# Designing a minibinder for the phosphatase NudJ

The target was the phosphatase NudJ from Pseudohongiella nitratireducens.

Target sequence: MASNRTWFPHSTVAVIVEHPEDSTLPADDRRFLMVEEMEGDVRVLNQPAGHMEDEETILQAAVREALEETGWEVAPTGLIGIYQLEISKQADPALPTVERKTYIRFAFVAKAVAHHPDMALDEDILRADWFTLKEINSAPHLRSPIVKQAILDYLDGAAYPLSLLRTCKWSQHF

Starting binder: MRRRRPRKVRVTIRPSSEASARDEALRALARYGVTADDVASGRYELIILWLDGFPPVYVYAFLRP

Backbone model:
């Protein structure tokens, strides 16, 4: 007997980290911590980002991904937004079938705290560096439209308190 | 017999105290072929990432260039 698939979204996190010396610069010159990574054969630019793992909170996932993808320890200071991305792709070009994926991205603003420049990054990360907003706007490929939108929302002053995020750990005994 | 050294290892620990965390980290890393001497000698750099809230303390060991 074949089992039915259960749908659930991809739960992901990202950090917007602005360079600490840039807050007084013109917007185009302000720099953000970004990663270049491979998606298939395409080089894409993204925030430090990834899936939540088991046994961690949303906030812990964001701090972990920033370290693993960039070598930076970061301290989140606010939630910029929660972004839903709906992706449609044709799974088989010979068929009309369209696959859909849903991503929920929790995007945080965070401060850079400590750098580990010799840390070995994940294999699919080509580099991590500070990119100007001008460079980000000119990039031929962003990981998704949310990458740019989250930076724009940050620049417009979006920030919600981290206390919005609550975690309850519950051990049931019957 | 020497095993090949891993380039990077991540482990998760739940230390009983801040004072014991480094020893617990080294014991966890030993299961993946990174010894205390590897870290003490500087062949590996050790990062212990403390996260507020629930449990994981992430431990990274990576070969120095």
């Amino acid at each position: 007997m074949a089992s039915n698939r259960t749908w659930f979204p991809h739960s992901t996190v990202a950090v917007i980290v602005e360079h600490p010396e840039d807050s007084t610069l013109p917007a185009d010159d302000r720099r953000f911590l970004m990663v270049e990574e491979m998606e298939g054969d395409v080089r894409v630019l993204n925030q430090p980002a990834g899936h939540m793992e088991d046994e961690e909170t949303i906030l812990q996932a964001a701090v972990r991904e920033a370290l693993e993808e960039t070598g930076w320890e970061v301290a989140p200071t606010g939630l910029i937004g929660i972004y839903q991305l709906e992706i449609s792709k044709q799974a088989d070009p010979a068929l009309p079938t369209v696959e859909r994926k849903t991503y929920i991205r929790f995007a945080f603003v965070a401060k850079a705290v400590a750098h580990h420049p010799d840390m070995a990054l994940d294999e699919d990360i080509l580099r991590a560096d500070w990119f100007t907003l001008k460079e980000i706007n000119s990039a031929p490929h962003l990981r998704s439209p949310i990458v740019k939108q989250a930076i724009l929302d940050y620049l417009d002053g979006a920030a919600y308190p981290l206390s919005l995020l609550r975690t309850c750990k519950w051990s049931q005994h019957f | 017999m020497r095993r090949r050294r891993p380039r990077k290892v991540r482990v998760t620990i739940r230390p009983s105290s801040e004072a014991s965390a480094r020893d617990e980290a080294l014991r966890a890393l030993a299961r993946y072929g990174v010894t205390a001497d590897d870290v003490a000698s500087g062949r590996y750099e050790l990062i212990i990432l403390w996260l507020d809230g629930f449990p994981p303390v992430y431990v990274y060991a990576f070969l120095r260039p």

Nothing here was measured: all structures and effects on binding are computer predictions.

## Val47, Thr53 and Val58

The first variant put valine in place of the binder's Ile47 and Tyr58, and threonine in place of Gly53. It ranked worse than the start and had no reliable pose. Ile47 had packed against the target's His116 and Met119, while Tyr58 had leaned on target Arg64 and hydrogen-bonded to Glu56, a bond valine's side chain cannot make.

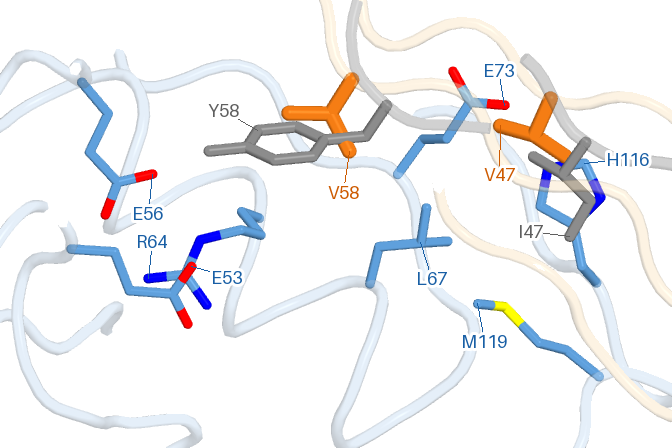
Val47 and Val58 with target Glu56, Arg64, His116 and Met119; old side chains are gray, new ones orange and target residues blue. Only one of the repeated predictions is pictured each time, with dashes for its possible hydrogen bonds; a bond that most other predictions lack is treated as absent in the text.

## Lys7, Asp54 and Lys60

Lysine in place of Arg7 and Tyr60, with aspartate in place of Phe54, brought a large predicted loss and an uncertain pose. Tyr60 had packed against the target's Leu67, Glu68 and Met119 and hydrogen-bonded to Glu68. A flexible lysine probably covers that patch poorly, although no mutation was isolated.

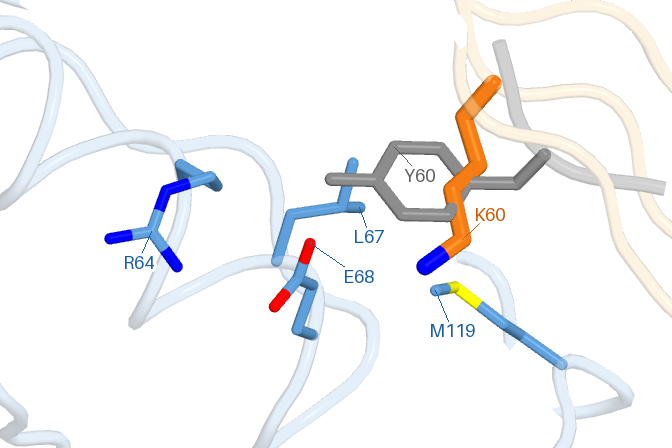
Lysine in place of Tyr60, with target Leu67, Glu68 and Met119.

## Trp7 and Asn10

With tryptophan in place of Arg7 and asparagine in place of Arg10, predicted affinity decreased and the binder could not be placed confidently. Arg7 had only grazed the target, but Arg10 had formed salt bridges with its Glu53 and Glu68, which neutral asparagine cannot do.

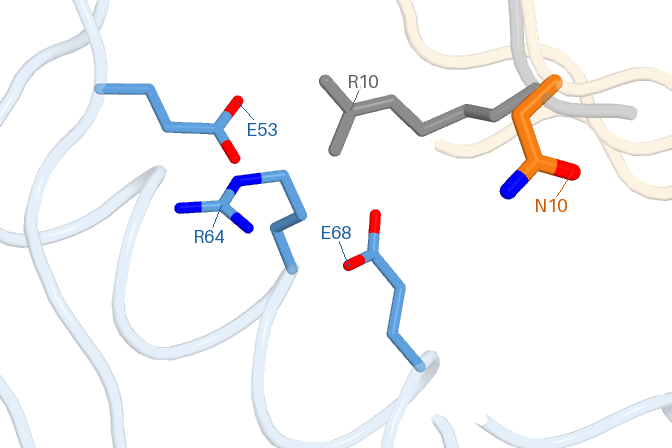
Asparagine in place of Arg10, with target Glu53, Arg64 and Glu68.

## Val47, Pro50 and Pro63

Valine in place of Ile47, with proline in place of Trp50 and Leu63, improved predicted binding, and this variant became the incumbent. Val47 kept the target's His116 and exchanged Met119 for Glu73, while binder Leu49 gained contact with target Arg64. The prolines made almost no contact; they may have stiffened the backbone, but credit cannot be assigned.

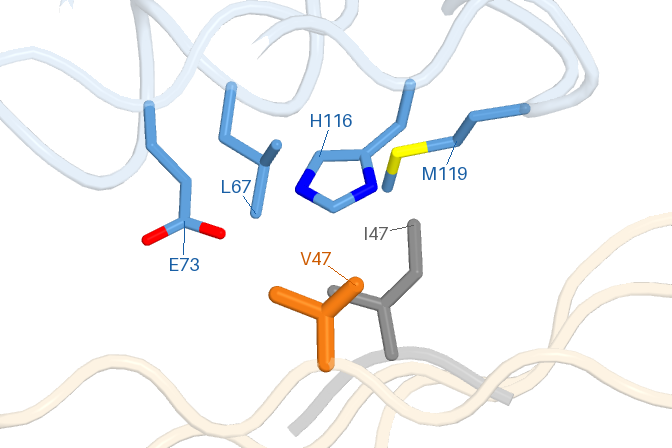
Valine in place of Ile47, with target Glu73, His116 and Met119.

## Phe49, Met55 and Glu62

Phenylalanine in place of Leu49, methionine in place of Pro55 and glutamate in place of Phe62 ranked far worse, leaving the pose unresolved. Leu49 had lain against the target's helical Val63, Arg64 and Leu67, where a ring might be too bulky. Phe62 had covered target His116, Asp118 and Met119, so glutamate there risked repulsion from the aspartate.

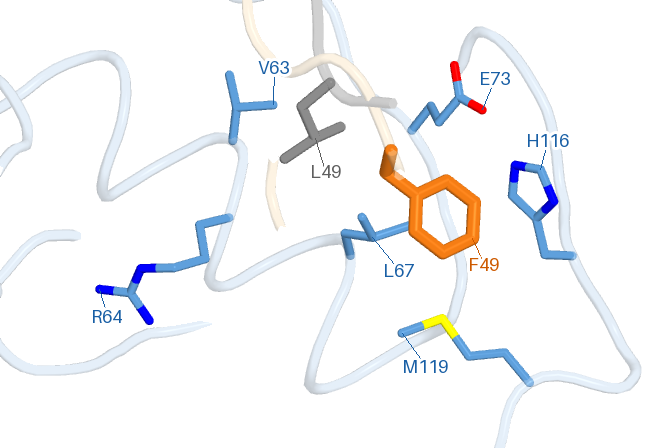
Phenylalanine in place of Leu49, with target Val63, Arg64 and Leu67.

## Asn49

Asparagine in place of Leu49, on its own, reduced predicted binding. It still reached the target's Leu67 but lost Val63 and Arg64, suggesting that this largely nonpolar helix surface needs leucine's hydrocarbon bulk.

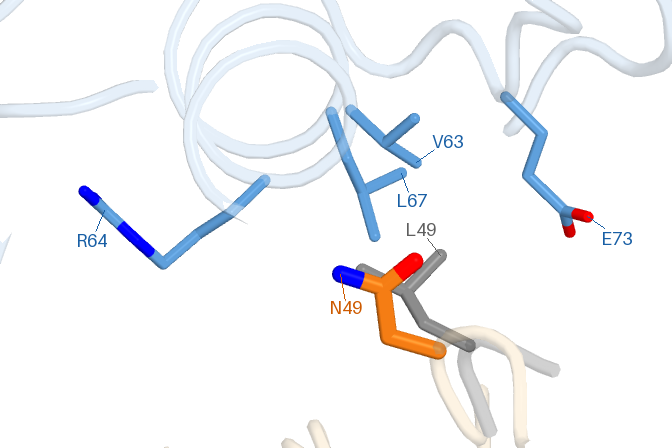
Asparagine in place of Leu49, with target Val63, Arg64 and Leu67.

## Lys10

Lysine in place of Arg10 left predicted binding essentially unchanged, and the incumbent stayed. Lysine kept the salt bridges to the target's Glu53 and Glu68, and the same unfavorable proximity to its Arg64. Either long, positive side chain apparently served.

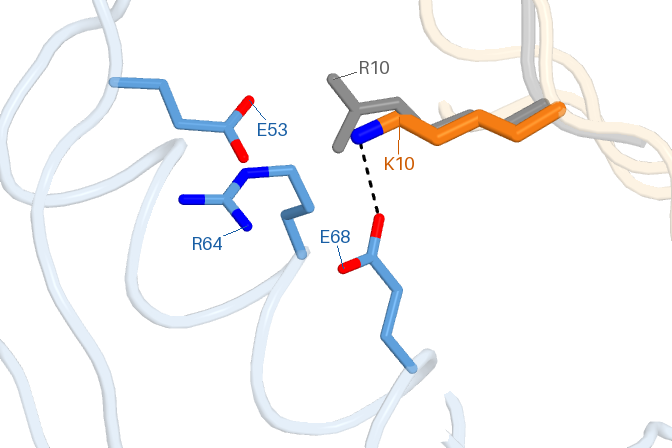
Lysine in place of Arg10, with target Glu53, Arg64 and Glu68.

## Val13 and Tyr62

A predicted gain followed valine in place of Ile13 and tyrosine in place of Phe62, and both were kept. On the binder's third strand, Tyr62 preserved the packing against target His116, Asp118 and Met119 and added a hydrogen bond to His116, while binder Glu45 lost its own. Position 13 made no steady contact, so the hydroxyl is the likelier, though unproven, explanation.

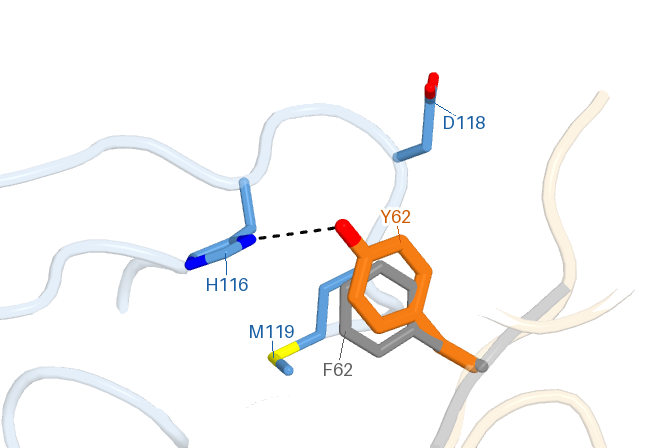
Tyrosine in place of Phe62, with target His116, Asp118 and Met119.

## Arg8

With arginine in place of Lys8, the variant was predicted to bind more tightly and became the incumbent. This loop residue retained its salt bridge to target Asp122, its hydrogen bonds to the backbone of Glu68 and Ala120, and its packing on Met119 and Ala120. It also now packed against Glu68, so the broader guanidinium group probably filled the site better.

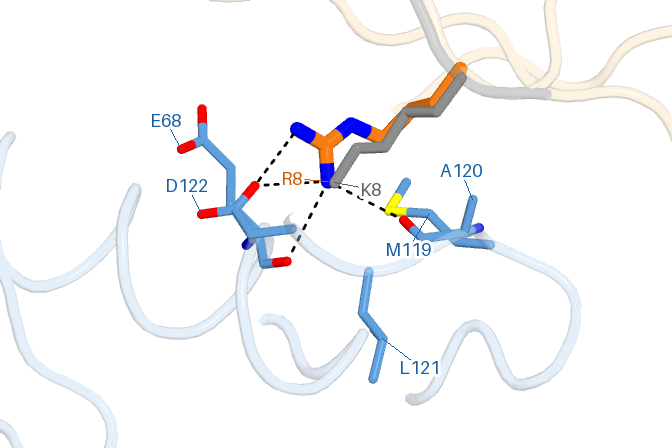
Arginine in place of Lys8, with target Glu68, Met119, Ala120 and Asp122.

## Arg58

Predicted affinity decreased with arginine in place of Tyr58. The new residue formed salt bridges to the target's Glu53 and Glu56, but stopped packing on Glu56 and brought positive charge close to target Arg64. The neutral tyrosine, able both to pack and to hydrogen-bond, seemed better suited to these mixed charges.

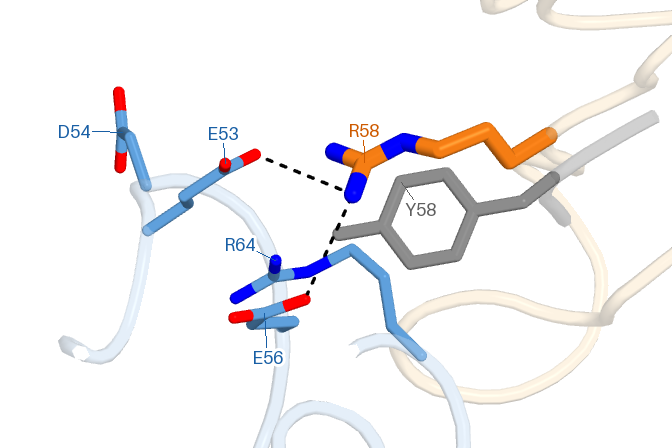
Arginine in place of Tyr58, with target Glu53, Glu56 and Arg64.

## Ala51, Tyr54 and Lys64

Alanine in place of Leu51, tyrosine in place of Phe54 and lysine in place of the binder's Arg64 ranked better, and all were carried forward. Tyr54 extended the loop's packing from target Lys169 to Glu55, Thr57 and Thr167, and Lys64 formed a new salt bridge to target Asp118. Ala51 only brushed the target's Gln60, but neighboring Asp52 gained a hydrogen bond to target Thr57 and contact with Leu59. Any of these could have contributed.

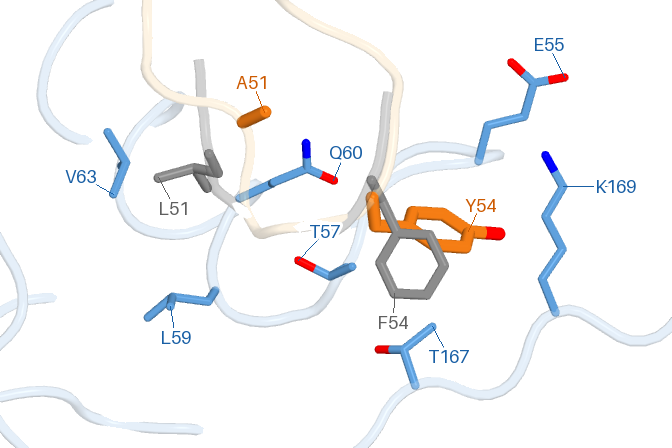
Tyr54 and Ala51 with target Glu55, Thr57, Gln60, Thr167 and Lys169.

## Ile49, Asn52 and Asn55

Isoleucine in place of Leu49, with asparagine in place of Asp52 and Pro55, gave a predicted loss. Ile49 kept leucine's partners, and Asn55 made a backbone hydrogen bond to target Lys169. However, Asn52 lost its hold on the target's Thr57, Leu59 and Gln60, and binder Tyr54 slipped off Thr57, pointing to a less well seated loop.

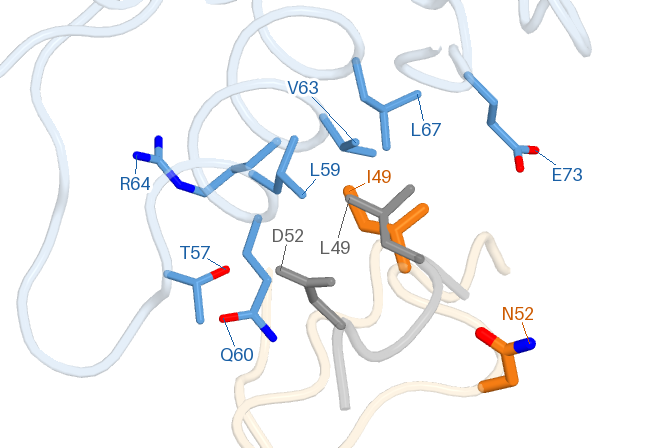
Ile49 and Asn52 with target Thr57, Leu59, Gln60, Val63 and Leu67.

## Tyr10, Leu56 and Arg60

Tyrosine in place of Arg10, leucine in place of Pro56 and arginine in place of Tyr60 sharply reduced predicted binding, and no dependable pose emerged. Together they removed the charge paired with target Glu53 and Glu68, the proline resting on Glu55, and the ring covering Leu67 and Met119.

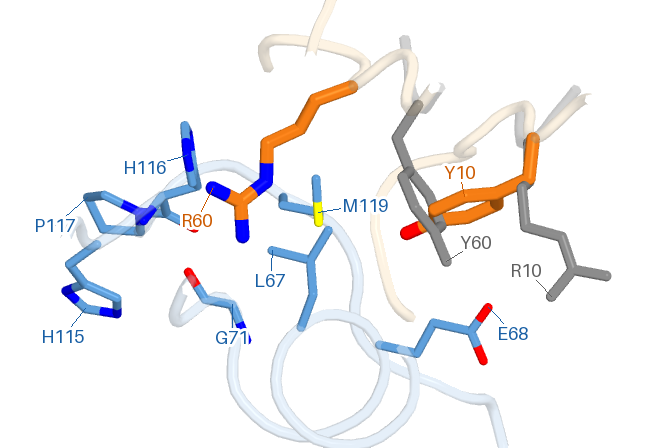
Tyr10 and Arg60, overlaid on the earlier design's pose, with target Leu67, Glu68 and Met119.

## Ile47, Ala52 and Ile55

Isoleucine in place of Val47 and Pro55, with alanine in place of Asp52, was predicted to bind more weakly. Ile47 touched the same residues as valine, and Ile55 gained packing on target Glu56 and Gln60. Ala52, though, lost the target's Thr57 and Leu59, again suggesting that the aspartate anchored this loop. Binder Tyr60 also lost contact with target Met119.

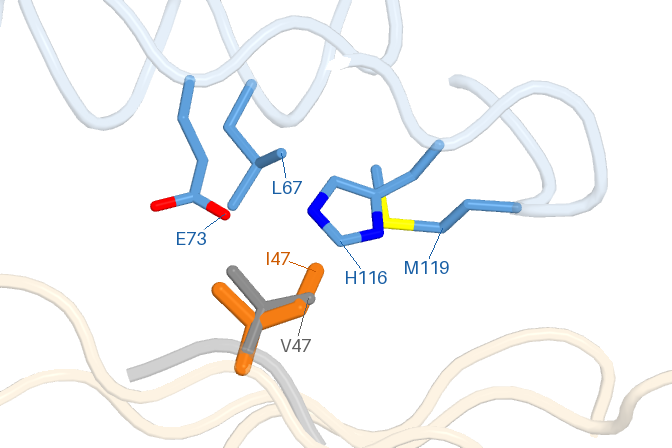
Isoleucine in place of Val47, with target Leu67, Glu73 and His116.

## Gln49, Trp60 and Lys62

A large predicted loss came with glutamine in place of Leu49, tryptophan in place of Tyr60 and lysine in place of Tyr62. The pose was too uncertain to read contacts from. All three original residues had packed on the target, and both tyrosines had hydrogen-bonded to it, so a single cause could not be identified.

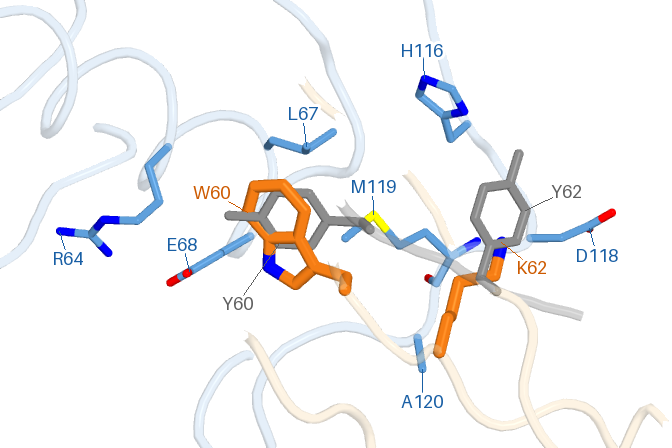
Trp60 and Lys62 with target Leu67, Glu68, His116, Asp118 and Met119.

## Tyr14, Val49 and Phe58

The variant with tyrosine in place of Arg14, valine in place of Leu49 and phenylalanine in place of Tyr58 ranked worse. Tyr14 traded a salt bridge with target Glu55 for a hydrogen bond and packing. The shorter Val49 no longer reached target Leu67, and Phe58 kept its packing but lacked the hydroxyl for Glu56. These concessions plausibly added up.

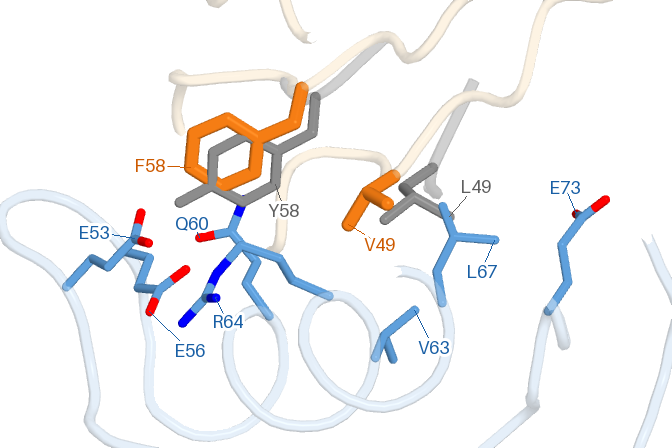
Val49 and Phe58 with target Glu56, Val63, Arg64 and Leu67.

## Lys8, Phe62 and Leu63

With lysine in place of Arg8, phenylalanine in place of Tyr62 and leucine in place of Pro63, predicted affinity decreased steeply. Lys8 lost its contacts with target Glu68, and Phe62 those with His116, consistent with the earlier gains at these positions. Leu63, like proline, scarcely met target Asp118. Farther away, binder Asp52 lost its bond to target Thr57.

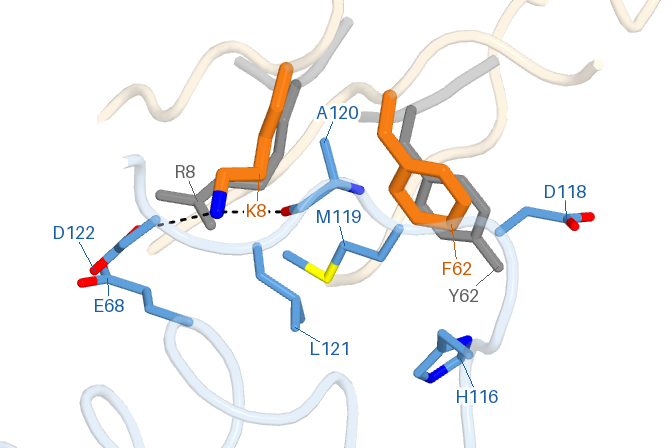
Lys8 and Phe62 with target Glu68, His116, Met119 and Asp122.

## The final design and what NudJ wants

The best design was the incumbent established by Ala51, Tyr54 and Lys64. It ranked far better than the start and had a confidently predicted interface.

Final binder: MRRRRPRRVRVTVRPSSEASARDEALRALARYGVTADDVASGRYELVILPADGYPPVYVYAYPKP

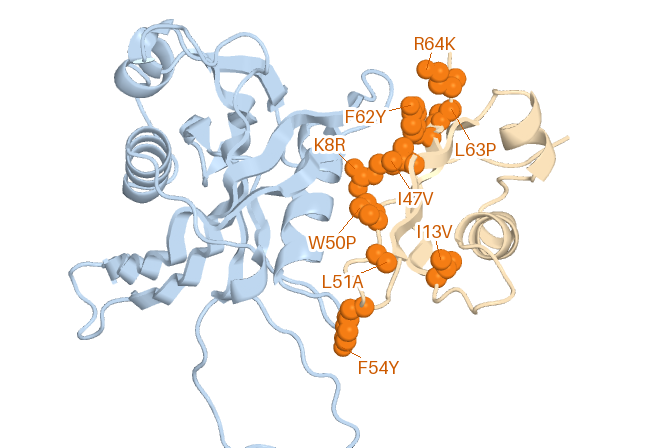
The final complex, with the target pale blue, the binder pale orange and side chains that differ from the start as orange spheres.

The predictions favor positive binder residues facing the target's acidic ones: arginine at 8 for Asp122, arginine or lysine at 10 for Glu53 and Glu68, and probably Arg14 for Glu55 and Lys64 for Asp118.

They also favor tyrosines at binder positions 58, 60 and 62, which pack while hydrogen-bonding to target Glu56, Glu68 and His116, respectively. Binder Leu49 covers the target's Val63 and Leu67, with Val47 alongside, while Asp52 and Tyr54 seat the adjoining loop around target Thr57.

The clearest things to avoid, each tested singly, are a small polar residue at binder position 49 and arginine at 58, near the target's Arg64. Variants that replaced Tyr60 or Asp52, or removed the charge at 10, also ranked worse, though always in combination with other mutations.